Biochemist: A leucine on one of the target's strands lies at the heart of this site, offering a binder both its side chain and its backbone. The target is a predicted Fe-Mo cluster-binding protein of the NifX family from Neptunomonas, possibly just one domain, and the binder is a nanobody.

The target sequence is: MKIAVTSQNRKTVTEHAGACRKFWIFTVKDNQILTTQLLELPKEQSFRESDPHAEHPLDDIDVLITAGMGRGLPQRLKKKGIQALLTDISDPVEAVNQMLQVS

The starting nanobody is: EVQLVESGGGLVQAGDSLRLSCTASGRIISTFAMAWFRQAPGKEREFVSVIRWVRGKTDYADSVRGRFSISADSAKNTVYLQMNSLKPEDTAVYYCAVIDSLRRSRFSDENEYDHWGQGTQVTVSS

Backbone model:
């Protein structure tokens, strides 16, 4: 399972998912984070600037977590089998752990 | 605005089964969890079951564990409650509820839920 978190400042979960170019990518197995890496998109590959019908560097993620997004992005991602979640949790690792630990 | 519409309630006999549906509509941006609560006459509303939207992980109140099953169809924004081996004690109005963002949540606490349906009546006769 791969989880992307919008983090334009590389420190917190950030808003404006469509314009965001920096994402923390978490690989998860057995409810545990195995790896964490920063992915930086070229400007033309942000969700806002990229063709929704073309291949995208984030096509292999299962979940996008962000502090804010426009309504069109969840629908675009759903067509690719990707679920978008809003959060007010500021720390990217805490947000991922909270998603994994509930129940 | 998110709107939740329950359906599938009715009058059945003890031992029967019923399947409730709840469809979320409107301008849905994010769903973290969907749950069922119920309120019997003269009692407080109580937790029945929850499903996490992303991983499909489920939990149940002890009084229904093993008899009720919650499931989801994310393509249709719909959650289901399959209720088997119904008892007169299951008679209640059943409510669907949603937590719409990722946060620390006690799923059995009704105050955690952002949106509620109008409810559907389930009546189990002996």
């Amino acid at each position: 399972m791969k989880i992307a978190v919008t983090s334009q400042n590389r420190k917190t979960v950030t808003e404006h998912a469509g314009a965001c170019r920096k994402f923390w990518i978490f690989t998860v197995k057995d409810n545990q984070i195995l790896t964490t890496q920063l992915l930086e998109l070229p400007k033309e590959q942000s969700f806002r600037e990229s063709d929704p019908h073309a291949e995208h560097p984030l096509d292999d993620i299962d979940v996008l977590i962000t502090a804010g997004m426009g309504r069109g992005l969840p629908q675009r991602l759903k067509k690719k089998g990707i679920q978008a979640l809003l959060t007010d949790i500021s720390d990217p690792v805490e947000a991922v752990n909270q998603m994994l630990q509930v129940s | 605005e998110v709107q939740l519409v329950e359906s599938g309630g009715g009058l059945v006999q003890a031992g029967d089964s019923l399947r409730l549906s709840c469809t979320a509509s409107g301008r849905i941006i994010s769903t973290f969890a969907m749950a069922w609560f119920r309120q019997a006459p003269g009692k407080e509303r109580e937790f029945v079951s929850v499903i996490r939207w992303v991983r499909g992980k489920t939990d149940y109140a002890d009084s229904v564990r093993g008899r009720f099953s919650i499931s989801a169809d994310s393509a249709k924004n719909t959650v289901y409650l399959q209720m088997n081996s119904l008892k007169p004690e299951d008679t209640a109005v059943y409510y669907c509820a949603v937590i719409d963002s990722l946060r620390r949540s006690r799923f059995s606490d009704e105050n955690e839920y952002d949106h509620w349906g109008q409810g559907t009546q389930v009546t189990v006769s002996s």

Structural biologist: That leucine is L86, numbering each chain sequentially rather than by an antibody scheme. All the structures and binding changes here are computed, not measured.

Biochemist: The binder's R27 lies against target R71, and its S101 against target L86. Is R to N at position 27, with S to G at position 101, an upgrade?

Structural biologist: No, it's a large predicted downgrade. Both new residues only graze those partners. Lost packing may outweigh any relief from separating two positive charges, though neither replacement is isolated. The starting design remains the parent sequence, which changes only when a variant improves on it.

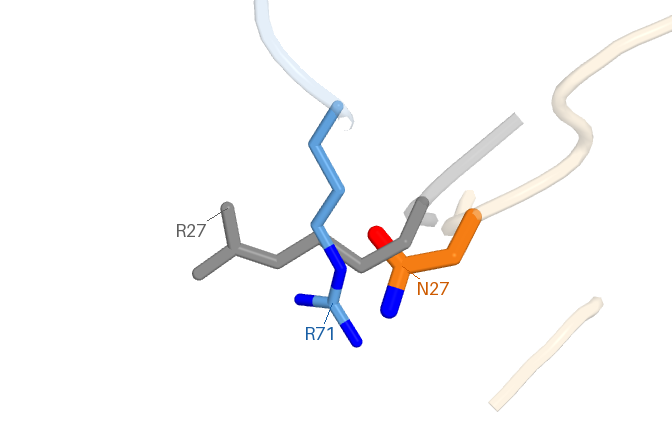
R to N at position 27 beside target R71, with the old side chain gray, the new one orange and the target blue. In every panel, a dashed line is a polar contact in that particular model; some don't hold up in repeat predictions, and the text doesn't count them.

Biochemist: In CDR2, R52 contacts target V102, V54 rests on target Q83, L85 and M99, and R55 reaches target M1 and N31. Would R to N at position 52, V to E at position 54 and R to N at position 55 leave it binding any differently?

Structural biologist: Yes, far more weakly in the prediction, with no reliable placement on the target. A carboxylate facing leucine and methionine is a plausible cause, but the other replacements could contribute.

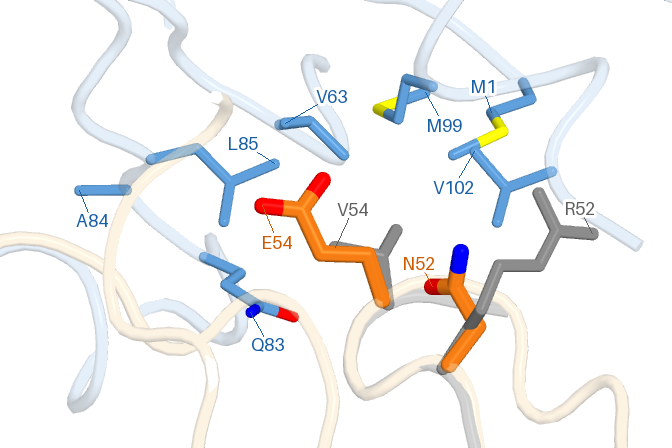
V to E at position 54 and R to N at position 52, overlaid on the parent's pose near target Q83, L85, M99 and V102.

Biochemist: Binder R55 leans on target M1 and hydrogen-bonds to target N31. How does R to G at position 55 alone alter the interaction?

Structural biologist: The predicted interaction is enhanced, and this becomes the parent sequence. G55 makes no steady contact, but neighbouring V54 gains target V63. Glycine may let the loop settle closer to that hydrophobic surface.

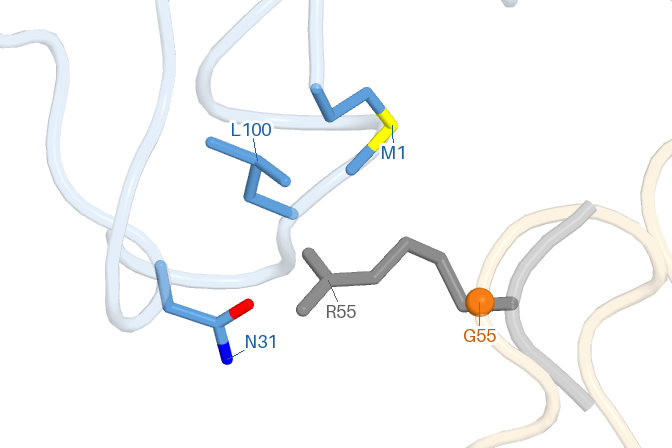
R to G at position 55, with target M1, N31 and L100.

Biochemist: Binder I29 now touches target M69, P74 and L86, while W53 grazes target Q83 and K57 has no steady partner. Would skipping I to L at position 29, W to M at position 53 and K to R at position 57 mean missing a better binder?

Structural biologist: Yes, this variant is predicted to bind better, so all three carry forward. L29 sits against target R71 and L86, M53 brushes target Q83, and R57 just reaches target L100 and Q101. These contacts don't reveal which replacement helps.

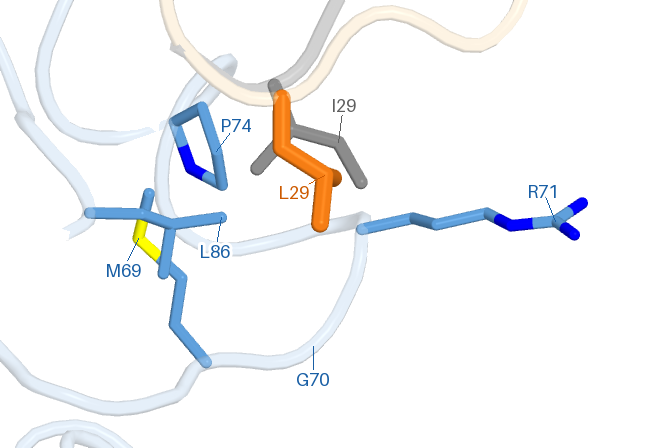
I to L at position 29, with target M69, R71, P74 and L86.

Biochemist: Binder T31 skims target Q83 and L85, V54 covers those plus target V63 and M99, and R104 touches target Q98 and forms a salt bridge with target E94. T to S at position 31, V to I at position 54 and R to F at position 104: keep or toss?

Structural biologist: Toss; predicted binding worsens sharply. S31 keeps the same light contacts, but I54 loses target L85, F104 loses the salt bridge, and binder R27 stops packing against target R71. Any of those losses could matter.

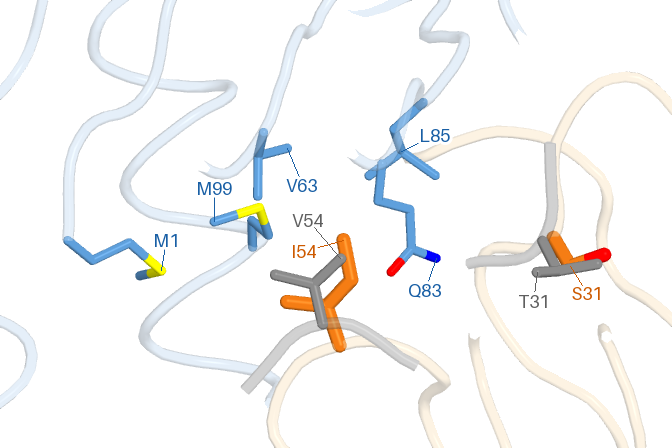
V to I at position 54 and T to S at position 31, with target V63, Q83, L85 and M99.

Biochemist: In CDR3, L102 nestles among target I65, T87, A95, Q98 and M99, and its backbone hydrogen-bonds to target L86 and T87. Is L to Y at position 102 an upgrade?

Structural biologist: No, it's a steep computed downgrade, and the binding pose becomes uncertain. Tyrosine is probably too bulky and polar for this largely hydrophobic pocket.

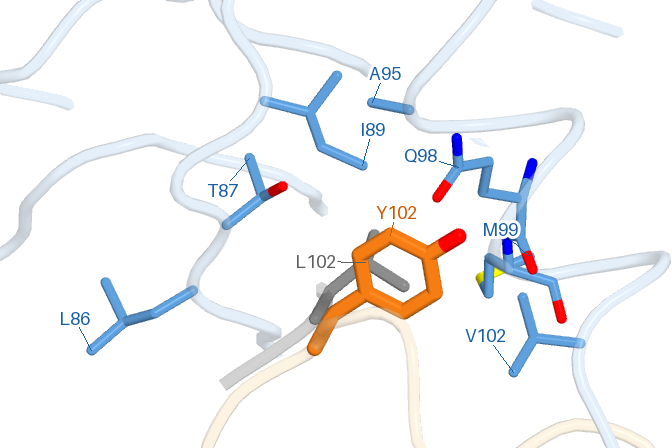
L to Y at position 102, with target L86, T87, A95, Q98 and M99.

Biochemist: Binder L102 fills that pocket, while R52 now hydrogen-bonds to target M99 and Q101. Would R to T at position 52 with L to W at position 102 change binding?

Structural biologist: Yes, it's expected to bind much more weakly, and no convincing complex emerges. Tryptophan plausibly overfills the pocket, although the replacement at 52 may share the blame.

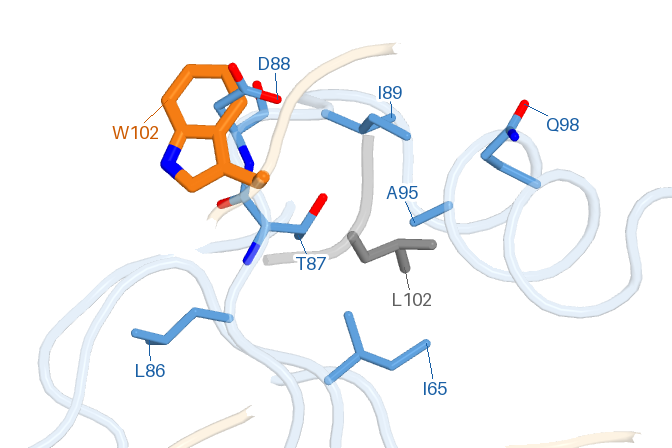
L to W at position 102, overlaid on the parent's pose near target I65, T87, A95 and Q98.

Biochemist: Binder S30 touches target L85 and hydrogen-bonds to the backbone of target L86. F32 grazes target L85, Q98 and M99, and S101 meets target L86. What do S to W at position 30, F to R at position 32 and S to Y at position 101 do to the interaction?

Structural biologist: The modelled interaction is greatly diminished. W30 reaches target M69, P74 and L86, R32 bonds to target Q98's backbone, and Y101 spreads over target L86, T87 and D88. However, S30's hydrogen bond goes, binder L29 loses target L86, and binder V54 loses target L85. The bulkier residues may displace better contacts than they make.

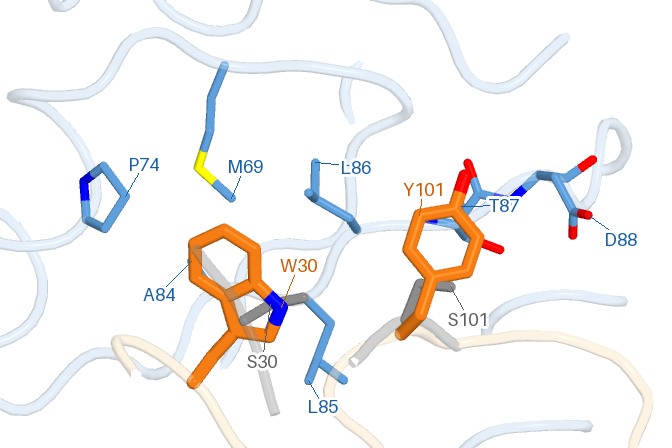
S to W at position 30 and S to Y at position 101, with target M69, P74, L86, T87 and D88.

Biochemist: Binder R27 rests on target R71, M53 brushes target Q83, and R103 skims target D88, I89 and Q98. I'm tempted to drop R to W at position 27, M to L at position 53 and R to T at position 103. Would I miss a better binder?

Structural biologist: No, drop that variant; predicted binding declines steeply. Without a trustworthy pose, the contacts can't explain why.

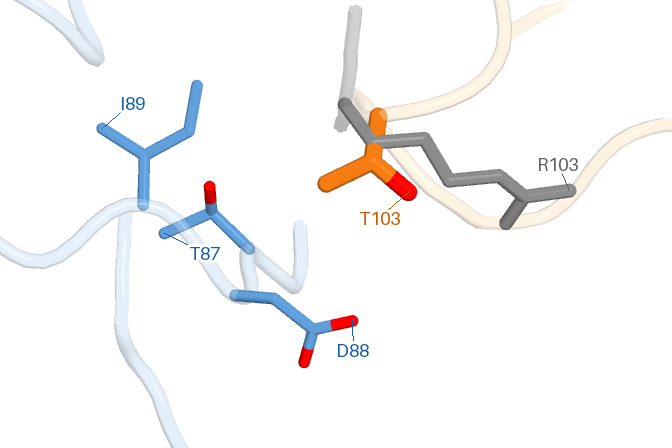
R to T at position 103, with target T87, D88 and I89.

Biochemist: Binder T31 lightly touches target Q83 and L85. T to L at position 31: keep or toss?

Structural biologist: Either. Predicted binding is about the same, so the parent sequence stays. L31 hydrogen-bonds to target Q83 through its backbone, which needs no particular side chain. Binder R57 gains target N31 and V102 while binder V54 loses target L85, so the shifts may cancel.

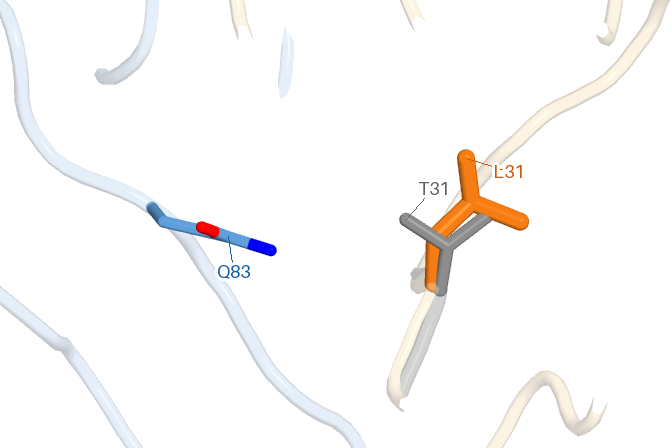
T to L at position 31, with target Q83.

Biochemist: Binder L29 contacts target R71 and L86, M53 grazes target Q83, and L102 occupies the pocket. Is L to F at position 29, with M to A at position 53 and L to I at position 102, an upgrade?

Structural biologist: No, it's a predicted downgrade. F29 loses target L86, and A53 still grazes target Q83. I102 keeps its backbone bonds but trades target A95 for L85, while binder V54 loses target Q83 and L85. Poorer hydrophobic fit is a likely reason, though I can't assign it to one replacement.

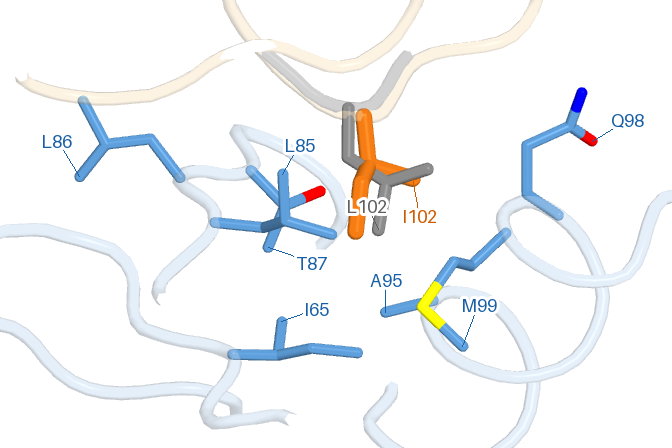
L to I at position 102, with target I65, L85, T87, A95 and M99.

Biochemist: Binder S30 and S101 both meet target L86, and R52 bonds to target M99 and Q101. Would S to R at position 30, R to P at position 52 and S to I at position 101 make it bind differently?

Structural biologist: Yes, far more weakly by prediction, with no dependable pose. Larger residues may crowd the target strand, and proline could distort CDR2.

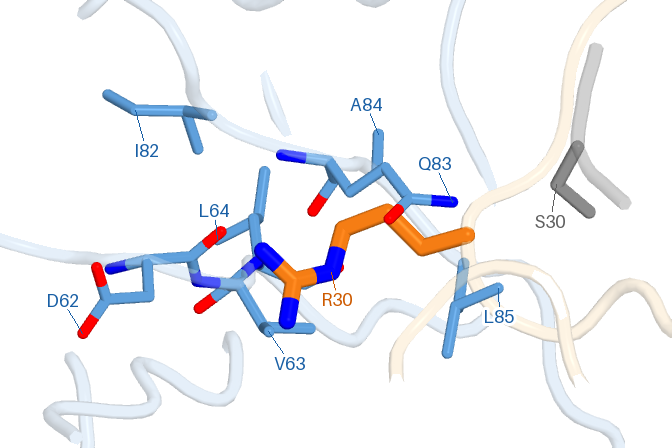
S to R at position 30, overlaid on the parent's pose near target V63, Q83, A84 and L85.

Biochemist: Binder T31 skims target Q83 and L85, and F32 skims target L85, Q98 and M99. How do T to I at position 31 and F to Y at position 32 alter the interaction?

Structural biologist: The computed interaction is enhanced, and both join the parent sequence. Each only brushes target L85, with Y32 also brushing target Q98. Binder R57 gains target V102, and binder R52 shifts its hydrogen bond to target Q101's backbone. The benefit may be indirect, since the contacts offer no clear explanation.

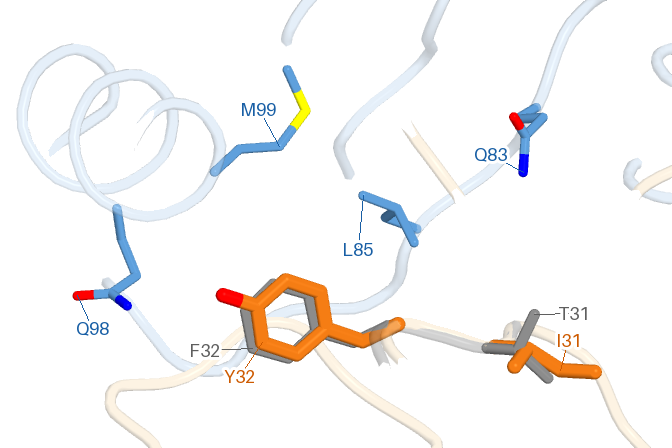
F to Y at position 32 and T to I at position 31, with target Q83, L85, Q98 and M99.

Biochemist: Binder S30 sits against target L85 and L86, bonding to the latter's backbone. Would dropping S to K at position 30 cost me a better binder?

Structural biologist: No, drop it; expected binding falls sharply, and the complex can't be placed reliably. Serine's short reach and hydroxyl probably suit this close approach, consistent with the tryptophan and arginine variants.

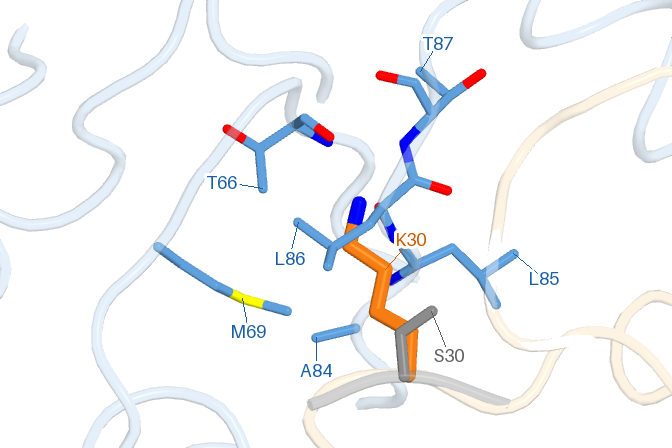
S to K at position 30, overlaid on the parent's pose near target M69, A84, L85 and L86.

Biochemist: Binder L102 holds the pocket, and R103 grazes target D88, I89 and Q98. L to K at position 102 with R to K at position 103: keep or toss?

Structural biologist: Toss; modelled binding is far worse, with no credible pose. Burying a charge in the pocket is the likelier problem, though the two replacements aren't separated.

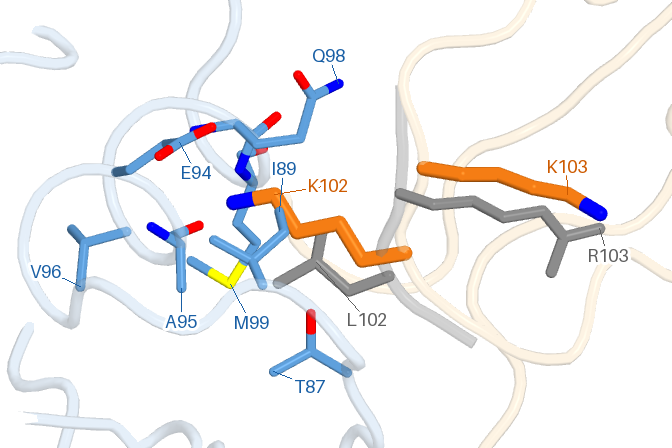
L to K at position 102 and R to K at position 103, overlaid on the parent's pose near target T87, I89, A95 and M99.

Biochemist: Binder R52 bonds to target Q101's backbone, M53's backbone now bonds to target Q83, and R104 only grazes target Q98. Is R to L at position 52, with M to W at position 53 and R to P at position 104, an upgrade?

Structural biologist: No, it's a sideways move in the prediction, so the parent sequence stands. L52 rests on target V102, W53 brushes target Q83, and P104 lies against target Q98. That packing may offset the hydrogen bonds lost at binder positions 52, 53 and 57.

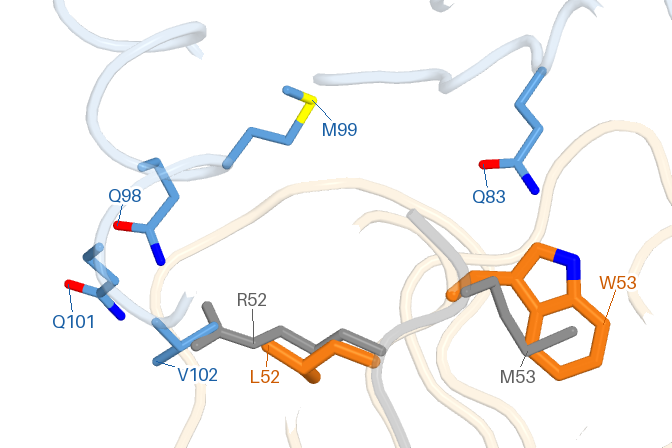
R to L at position 52 and M to W at position 53, with target Q83, Q101 and V102.

Biochemist: Which design comes out best overall?

Structural biologist: The one carrying I to L at position 29, T to I at position 31, F to Y at position 32, W to M at position 53, R to G at position 55 and K to R at position 57. It is predicted to bind far better than the start, with a confidently modelled interface.

Its sequence is: EVQLVESGGGLVQAGDSLRLSCTASGRILSIYAMAWFRQAPGKEREFVSVIRMVGGRTDYADSVRGRFSISADSAKNTVYLQMNSLKPEDTAVYYCAVIDSLRRSRFSDENEYDHWGQGTQVTVSS

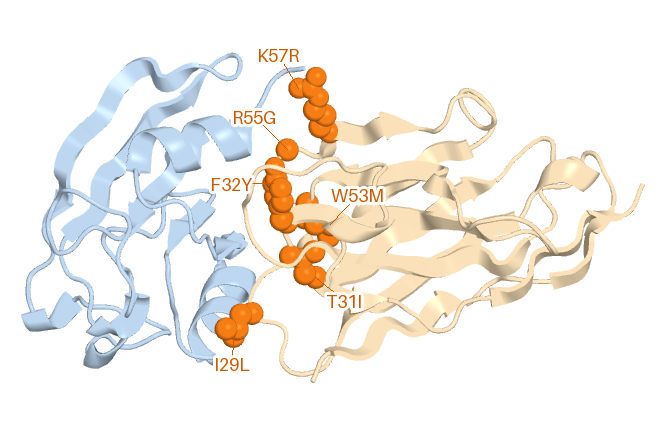
The whole final complex, with the target pale blue, the binder pale orange and side chains that differ from the start as orange spheres.

Biochemist: So what does this target want from a binder?

Structural biologist: The predictions favor a close fit around target L85 and L86. The clearest preferences, each supported by a single replacement, are serine at binder position 30, hydrogen-bonded to that strand, and leucine at 102, filling the adjacent pocket while its backbone pairs with target L86.

They also favor binder L29 on target L86, V54 on the hydrophobic patch of target V63, L85 and M99, and retaining binder R27 and S101, although that evidence comes from combined replacements. At the binder's rim, glycine at 55 improves predicted binding by itself, as do I31 and Y32 together, while positions 52, 53 and 104 tolerate some change.

The predictions argue against aromatic or charged residues at binder position 102, large ones at 30 and, less certainly, a negative charge at 54. Extra contacts seem to offer little when they disturb that central fit.